# Designing a minibinder for a Thalassobaculum response regulator

The target is a response regulator receiver domain-containing protein from Thalassobaculum.

Target sequence: MTKICLVEDDPDLRENLAVVLGRADYDVRTASNGVHAIPMLLDWRPDMVVCDMLMPDGEGFEVLRSVQSTLPDTSFVMMSGAIGEVADVLEAARLLGADAILRKPFTPDELLETLARLRNQARTAVNVSAT

Starting binder: SISMAIHTLIYIGELMKDLAEEAAKSRPEMKKEIEKRFAELEKKLNKGISQNKAKKDKADKTTDPKEIKRLEKESGLILKQGIKDGTEFKNFLN

The predicted pose of the binder on its target:
């Protein structure tokens, strides 16, 4: 079962996304900020992180740094608000090493399609290594 | 927003610093050039951060929607330049 750490400070959105992910058979753990997310990442070592970059303290970038430095096999999905900066956000995410971006507002289907694509890419890499 | 632009520029600097340190360890013969190039990047990023902090302060003190939109546009251009500068540095490391 694919493990997902969901980092989102809005409690209603965090709960709704956790339900969507749980119904899609992901093993989901949640954090409301980067300070709580980072110890969970180091201990639980999820397969994917879905993280809101709009958190008030800029903690989303600290989560990304932690994943890149300590979890090289973990995929990082950035959730971003798009107000007048869409192309710049995409370029920044690629520079910073995010594997995918979900621009708010997004649908549950857009979230699940993104995660399925990243999961398939990880399974393909593992299968090549095993052969 | 202007706040997001500031945070993005800060974290570009922090991530490129980490990459620069790793690259300098892997390529000791390149350490001085890597450090020089990162110092140049950091100077550019810090200038953009300072400019955007000033624009945020101005935006917080006005209610004129046209002025707020202008400040946000200018902040976005500064962010775009910072992303370009960071990308050029990352490509140099490769």
């Amino acid at each position: 079962m694919t493990k997902i750490c969901l980092v989102e400070d809005d409690p209603d959105l965090r709960e709704n996304l956790a339900v969507v992910l749980g119904r899609a058979d992901y093993d989901v753990r949640t954090a409301s900020n980067g300070v709580h997310a980072i110890p969970m990442l180091l201990d639980w070592r999820p397969d994917m992180v879905v993280c809101d970059m709009l958190m008030p303290d800029g903690e989303g970038f600290e989560v990304l740094r932690s994943v890149q430095s300590t979890l090289p096999d973990t995929s990082f999905v950035m959730m971003s608000g798009a107000i007048g900066e869409v192309a710049d956000v995409l370029e920044a995410a690629r520079l910073l090493g995010a594997d995918a971006i979900l621009r708010k507002p997004f649908t549950p289907d857009e979230l699940l399609e993104t995660l399925a694509r990243l999961r398939n890419q990880a399974r393909t890499a593992v299968n090549v290594s095993a052969t | 927003s202007i706040s997001m632009a500031i945070h993005t520029l800060i974290y570009i600097g922090e991530l490129m610093k980490d990459l620069a340190e790793e690259a300098a360890k892997s390529r000791p013969e390149m350490k001085k050039e890597i450090e020089k190039r990162f110092a140049e990047l950091e100077k550019k990023l810090n200038k953009g951060i300072s400019q955007n902090k000033a624009k945020k302060d101005k935006a917080d003190k006005t209610t004129d929607p046209k002025e707020i939109k202008r400040l946000e546009k200018e902040s976005g251009l500064i962010l775009k330049q910072g992303i370009k500068d960071g990308t050029e540095f990352k490509n140099f490391l490769n």

Every structure and outcome here is a computed prediction, and none has been tested by experiment.

## M4I, I12V, I83M and K90F

What happens when three hydrophobic binder residues change shape and a lysine becomes phenylalanine?

Result: The modelled interaction gets weaker. In the starting binder, helix 1 sets Met4 against target Leu54 and Phe61, and Ile12 against target Leu95. Helix 3 sets Ile83 against target Glu91 and Ala92, and Lys90 against target Leu95. The variant cannot be placed reliably, and no single mutation can be blamed. The starting binder remains the working design.

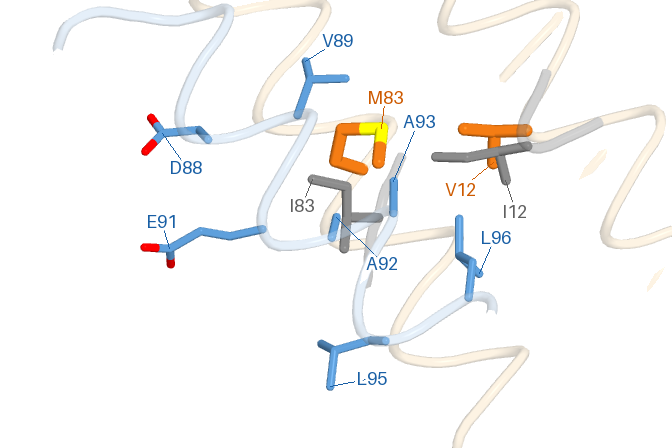
I83M and I12V near target Glu91, Ala92 and Leu95, with old side chains gray, new ones orange and target residues blue. These views use one predicted model apiece and draw its polar contacts as dashes; the text follows the consensus of the predictions, so the two can differ.

## Y11R and I83V

How does the binder respond to arginine replacing a helix 1 tyrosine, with a smaller side chain on helix 3?

Result: The modelled interaction is about as strong as before. Binder Tyr11 lies against target Phe61, whereas Arg11 forms a salt bridge with target Glu62 and approaches the like-charged target Arg65. Attraction and repulsion may roughly cancel. Neither mutation is kept.

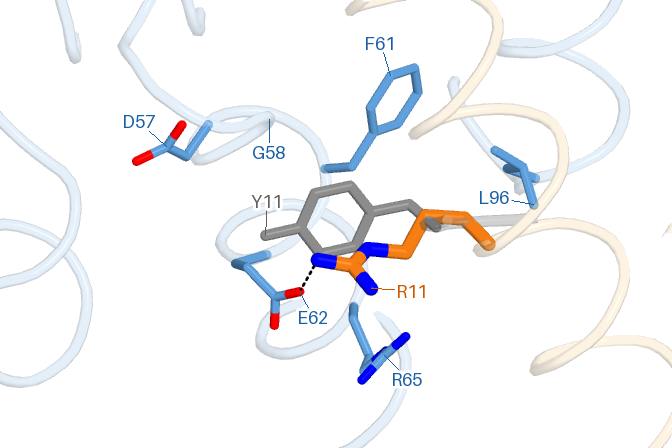
Y11R beside target Phe61, Glu62 and Arg65.

## I83V

What does trimming one carbon from binder Ile83 do by itself?

Result: Predicted strength hardly moves. Valine reaches target Glu91 and Ala92 as isoleucine does, suggesting that either branched side chain suits this spot. The working design keeps isoleucine.

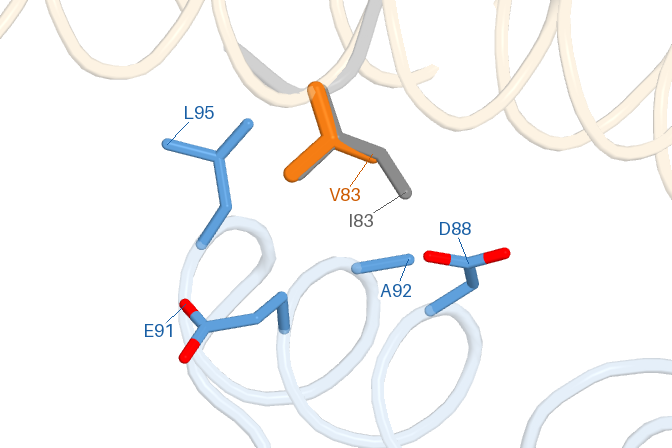
I83V near target Asp88, Glu91 and Ala92.

## L15Y

What if Leu15, on binder helix 1, becomes an aromatic tyrosine?

Result: The modelled interaction gets stronger. Both residues rest on target Leu96, but the broader ring may cover that hydrophobic surface more fully. An unfavorable approach between binder Glu14 and target Glu62 also disappears. L15Y joins the working design.

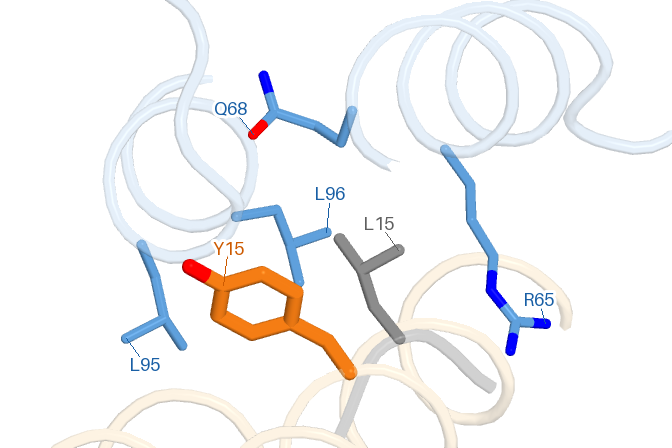
L15Y near target Arg65, Leu95 and Leu96.

## S1D, H7M, I12R and E14P

What follows from an acidic first residue, together with methionine, arginine and proline in helix 1?

Result: The modelled interaction becomes far weaker, with no dependable placement of the binder. In the working design, Ser1 makes a backbone hydrogen bond to target Glu85, His7 meets target Asp57 and Gly58, Ile12 covers target Leu95 and Leu96, and Glu14 pairs with target Arg65. A charge against the leucines and a helix-breaking proline are both plausible culprits. The variant is dropped.

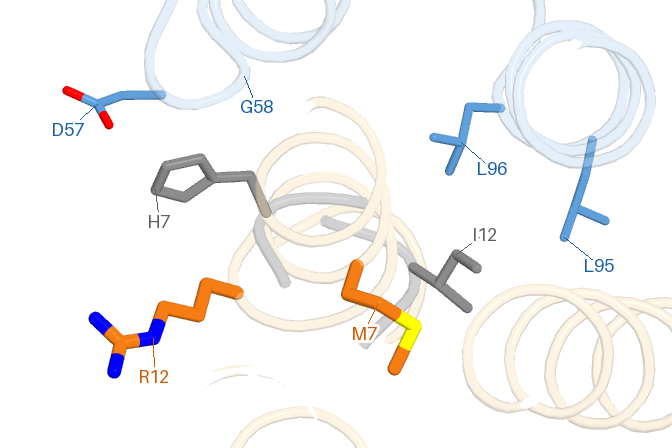
H7M and I12R, with the variant laid onto the earlier pose, near target Asp57, Gly58, Leu95 and Leu96.

## E14R

Does reversing the charge at binder position 14 matter?

Result: The modelled interaction stays about the same. Binder Glu14 forms a salt bridge with target Arg65. Arg14 pairs with target Glu62 instead, but sits near the positive Arg65. One bridge apparently substitutes for the other, and the working design is unchanged.

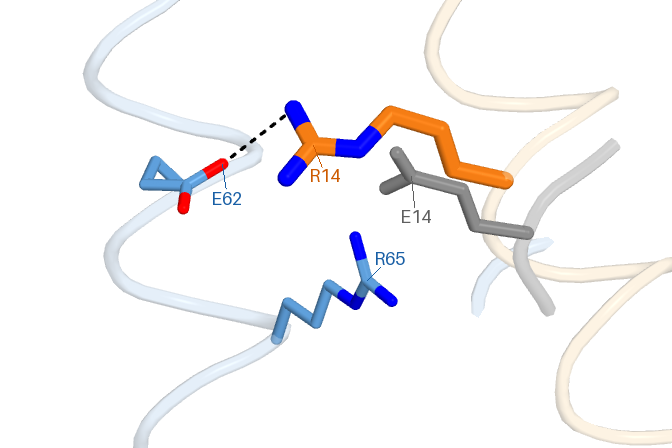
E14R beside target Glu62 and Arg65.

## Y11I, E14R, M16L and L79A

And if that reversal comes with three substitutions to aliphatic side chains?

Result: The modelled interaction strengthens, and the binder shifts on the target. Binder Tyr11 had touched target Phe61 and hydrogen-bonded to Glu62, while the smaller Ile11 settles against the hydrophobic target Met53 and Leu96. Binder Arg14 lies along target Phe61 and bridges to Glu62, replacing the old link to Arg65. Binder Leu16 keeps methionine's contact with target Leu95, and Ala79 gives up leucine's contact with target Asp88.

Elsewhere, binder Ser1 gains a backbone hydrogen bond with target Ala82, and Met4 reaches target Gly81 and Ala82. Binder His7 leaves target Asp57 and Gly58, and Thr8 leaves target Phe61. The new seating may explain the gain, though this variant isolates no single mutation. All four are carried forward.

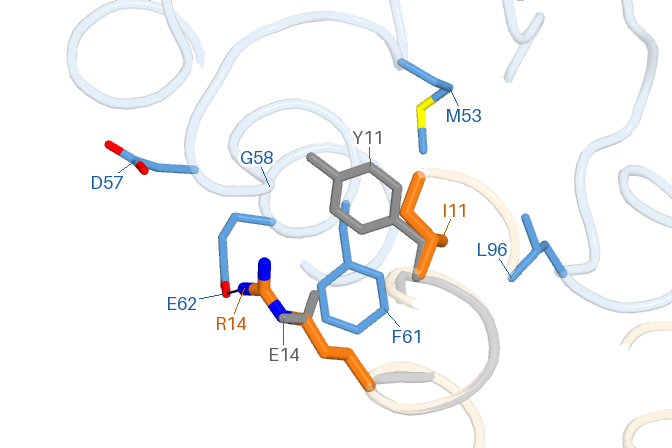
Y11I and E14R, with the old binder laid onto the new pose, near target Met53, Phe61, Glu62 and Leu96.

## I83M

How does a longer, unbranched side chain fare at binder position 83?

Result: The modelled interaction weakens. Methionine retains isoleucine's contacts with target Asp88, Glu91 and Ala92 and adds the target's own Ile83, while binder Lys80 gains a salt bridge with target Asp88. These contacts do not explain the decline. Isoleucine stays.

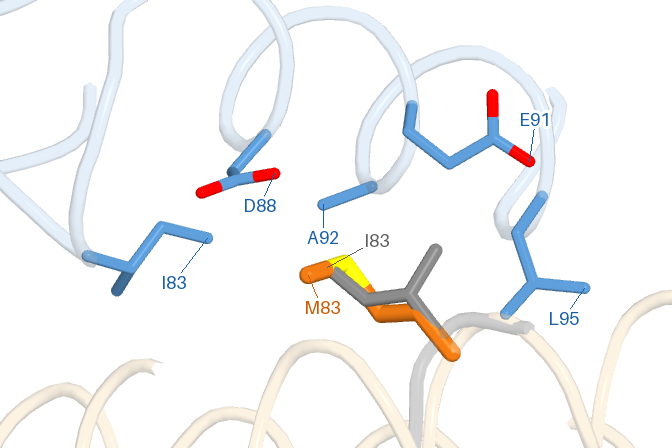
Binder I83M among target Ile83, Asp88, Glu91 and Ala92.

## H7Y, G76I, K80R and K90Q

What comes of a new tyrosine on helix 1 and three mutations along helix 3?

Result: A far weaker interaction is predicted, and the binder's position becomes uncertain. Beforehand, binder His7 only grazes target Leu54, as Gly76 does target Gly84, so larger residues might crowd these spots. Binder Lys80 rests on target Asp88, and Lys90 hydrogen-bonds to the backbone of target Leu95, contacts that could also be disturbed. The causes cannot be separated, and nothing is kept.

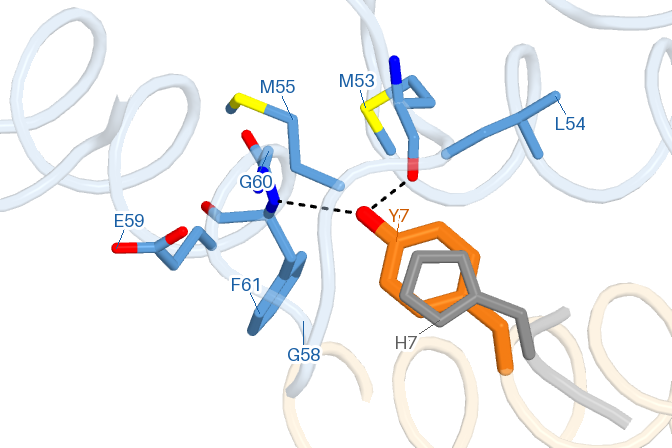
H7Y near target Met53, Leu54, Gly58 and Phe61.

## R14E

What happens if binder position 14 now returns to glutamate?

Result: The modelled interaction gets weaker. Glutamate still touches target Phe61 but cannot form arginine's salt bridge with target Glu62. The backbone bond between binder Ser1 and target Ala82 also goes. Arginine made little difference earlier, so its value seems to depend on the shifted pose, where it avoids target Arg65. It remains in the working design.

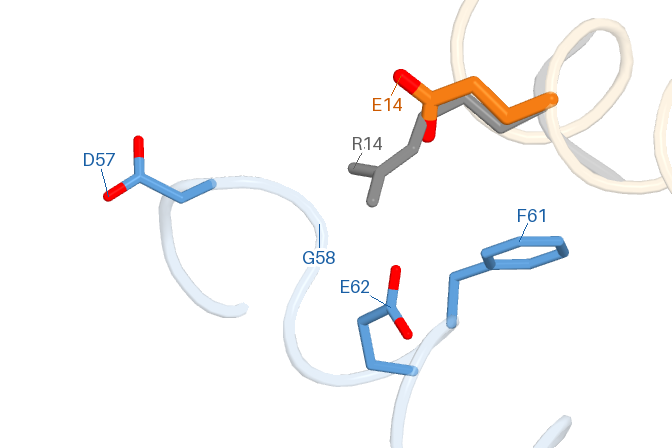
R14E beside target Phe61 and Glu62.

## A5G, R14Y, L19Y and K80E

How do a glycine and two tyrosines in helix 1 combine with a charge reversal in helix 3?

Result: Predicted strength falls steeply, and no trustworthy arrangement emerges. Tyrosine cannot reproduce the salt bridge from binder Arg14 to target Glu62, and K80E puts an acid where lysine met target Asp88. Binder Ala5 and Leu19 had only brushed target Ile83 and Arg65, respectively, though glycine can also loosen a helix. Any of these mutations may contribute, and all are discarded.

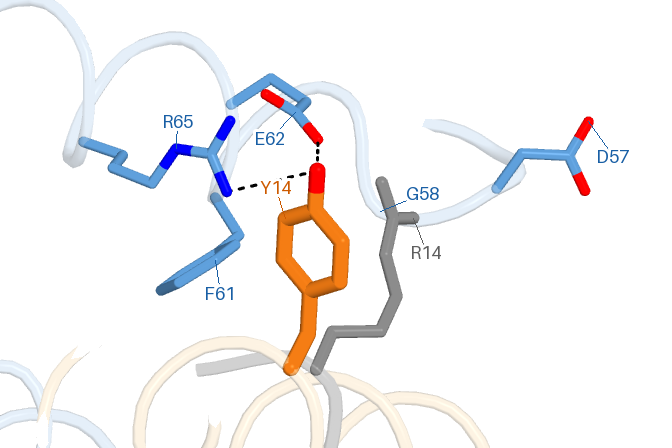
R14Y near target Phe61, Glu62 and Arg65.

## L19H

What does a polar ring do in place of Leu19 on binder helix 1?

Result: The modelled interaction is much weaker. Leucine makes only glancing contact with target Arg65, and histidine makes no lasting contact at all. Yet binder Tyr15 and Glu22 both lose their hold on that arginine, and Met4 leaves target Gly81. Leucine, which is retained, may matter by positioning its neighbors.

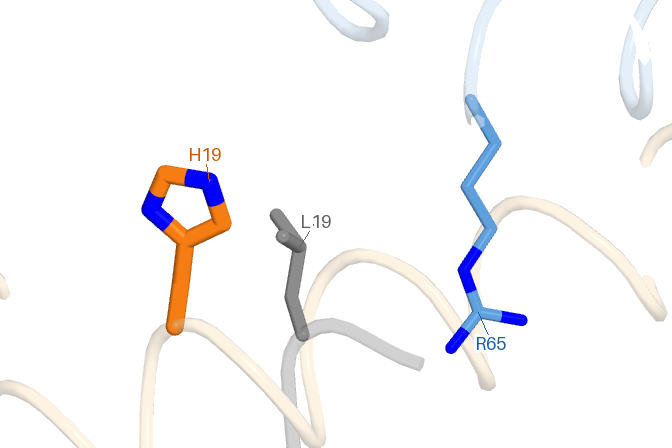
L19H near target Arg65.

## M4W, H7M, L19Q and T87I

Suppose binder position 19 takes glutamine while three other sites take hydrophobic replacements: what then?

Result: The modelled interaction weakens greatly. Compared with Met4, binder Trp4 adds target Met53 and Ser80 but loses Ala82. Binder Met7, like histidine, only skims the surface, while Ile87 gains contact with target Glu91. Binder Gln19 has no steady partner, and Tyr15 and Glu22 again disengage from target Arg65. The resemblance to L19H suggests that losing leucine contributes, although the other mutations may too. None is adopted.

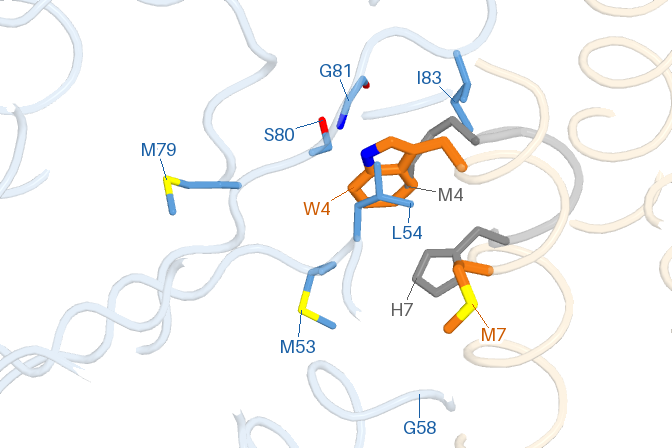
M4W and H7M near target Met53, Leu54, Ser80 and Gly81.

## T8M and D60E

What is the effect of methionine replacing threonine on helix 1, alongside a longer acid on helix 2?

Result: This pair makes the modelled interaction stronger. Binder Thr8 touches target Ile83, and the longer, nonpolar Met8 reaches target Ala92 as well. Binder residue 60 has no persistent target contact in either form. Fuller hydrophobic packing is a plausible explanation, but the mutations are not tested separately. Both enter the working design.

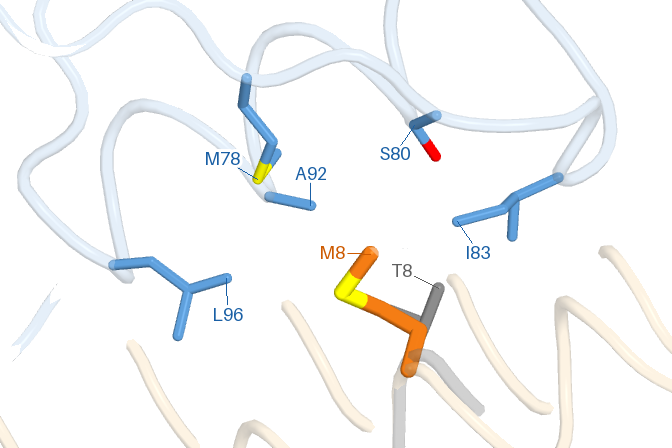
T8M near target Met78, Ile83, Ala92 and Leu96.

## M8L

How does leucine compare with methionine at binder position 8?

Result: The modelled interaction loses strength. Leucine still meets target Ile83 and Ala92, but binder Met4 comes away from target Gly81 and Ala82. A branched side chain may fit less easily here than flexible methionine, nudging the start of the helix. Met8 stays.

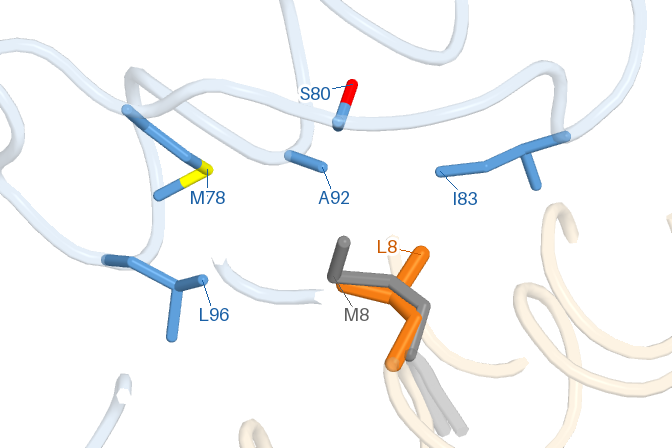
M8L near target Ile83 and Ala92.

## A5H

What if the small Ala5, early in binder helix 1, grows into histidine?

Result: The predicted interaction is far weaker. Alanine lightly touches target Ile83, while histidine grazes target Gly84. Binder His7 gains target Asp57, but Met4 loses target Ala82 and Met8 loses target Ile83. The ring may hold the helix away from this target loop, and alanine is kept.

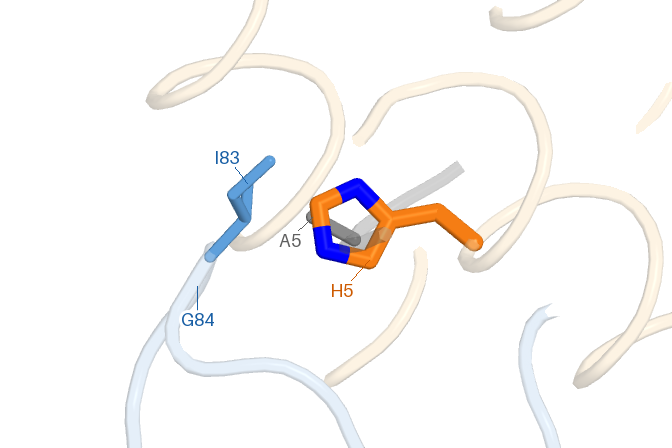
A5H beside target Ile83 and Gly84.

## R14K, D18E, L19G and K80M

How do two charge-preserving swaps fare alongside a new glycine and methionine?

Result: The modelled interaction weakens sharply. Binder Lys14 keeps target Phe61 but lacks arginine's bridge to Glu62, so positive charge alone seems insufficient. Binder Glu18 preserves aspartate's bridge to target Arg65, while Gly19 loses leucine's light touch there. Binder Met80 still meets target Asp88 but cannot pair with its charge as lysine did. These losses may add up, and the variant is set aside.

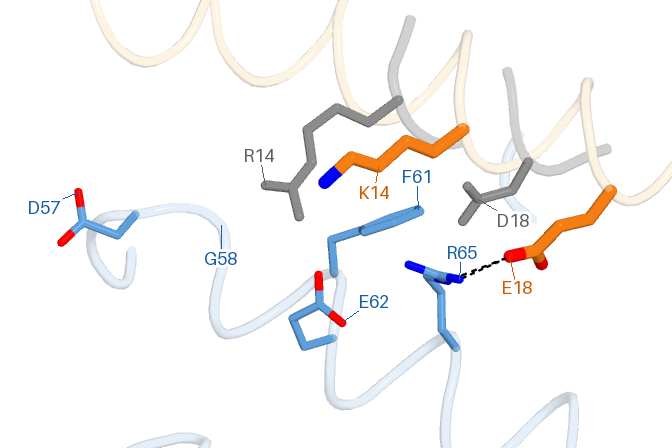
R14K and D18E near target Phe61, Glu62 and Arg65.

## M4N

What happens when hydrophobic binder Met4 becomes a shorter, polar asparagine?

Result: The modelled interaction grows stronger. Methionine spreads over target Leu54, Gly81, Ala82 and Ile83. Asparagine keeps Leu54 and hydrogen-bonds to the backbone of Ala82, suggesting that an amide suits this loop's available backbone groups. Binder Tyr15 also gains a hydrogen bond to the backbone of target Leu96, and binder Ile83 meets target Asp88. M4N is carried forward.

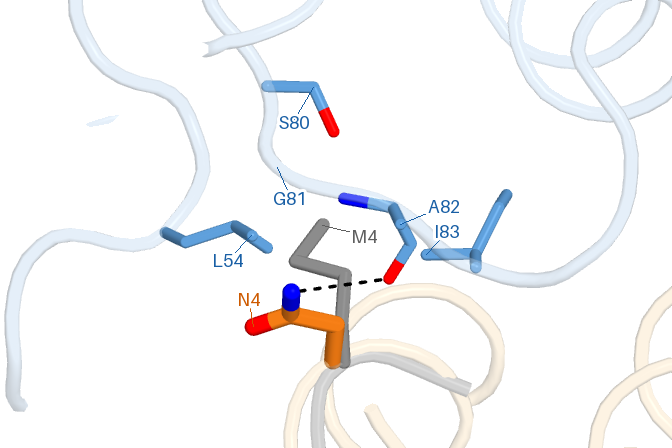
M4N near target Leu54, Gly81 and Ala82.

## M8E

How does another polar replacement, glutamate, do one helical turn further along?

Result: The modelled interaction gets far weaker. Binder Glu8 hydrogen-bonds to target Ser80 and the backbone of Ala82, but abandons methionine's packing against target Ile83 and Ala92. Binder Ser1 and Asn4 lose their bonds to target Ala82, as does Tyr15 to target Leu96. New bonds from binder His7 and Lys90 to the target backbone do not compensate. Placing a charge in a largely hydrophobic site is probably costly, and Met8 is retained.

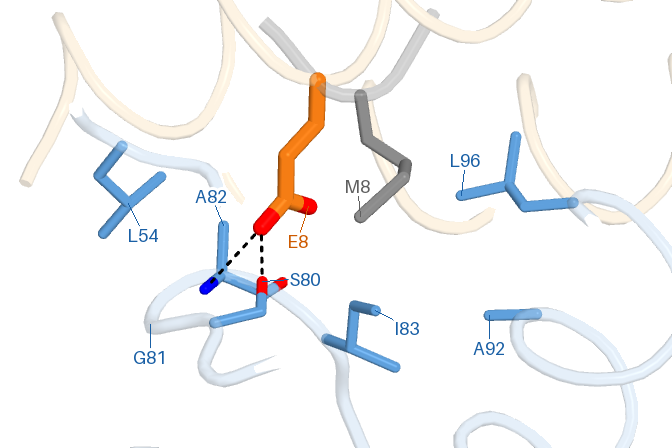
M8E near target Ser80, Ala82, Ile83 and Ala92.

## The design with M4N, T8M, Y11I, E14R, L15Y, M16L, D60E and L79A

The best design overall is: SISNAIHMLIIIGRYLKDLAEEAAKSRPEMKKEIEKRFAELEKKLNKGISQNKAKKDKAEKTTDPKEIKRLEKESGLIAKQGIKDGTEFKNFLN

Its modelled interaction is far stronger than the starting binder's, and its interface is predicted with confidence.

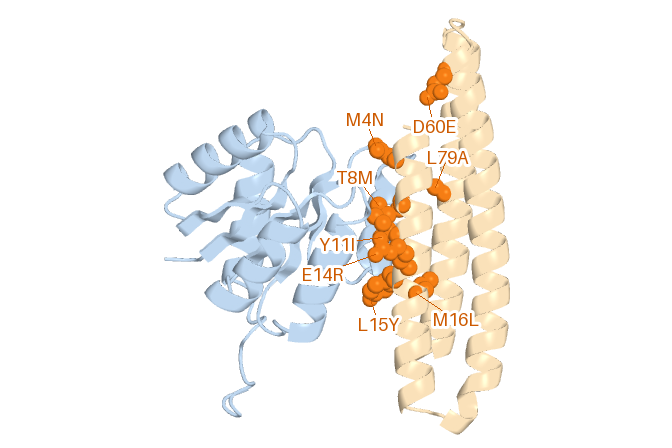
The final complex, with the target pale blue, the binder pale orange and side chains that differ from the start as orange spheres.

What, then, does this target want from a binder? The predictions favor a hydrophobic face on helix 1: flexible Met8 against target Ile83 and Ala92, compact Ile11 against target Met53, Phe61 and Leu96, and Ile12 and Leu16 against target Leu95. Binder Tyr15 adds an aromatic surface and a hydrogen bond to the backbone of target Leu96.

Around this face, they favor matched polar groups. Binder Ser1 and Asn4 bond to the backbone of target Ala82, Arg14 pairs with target Glu62, and Asp18 and Glu22 pair with target Arg65. On helix 3, Lys80 pairs with target Asp88, a branched residue at position 83 meets target Glu91 and Ala92, and Lys90 bonds to the backbone of target Leu95.

The predictions argue against glutamate or leucine at binder position 8, methionine at 83 and, in the final pose, an acid at 14. They also favor keeping small Ala5 and nonpolar Leu19: both scarcely touch the target, yet histidine at either site greatly weakens the modelled interaction.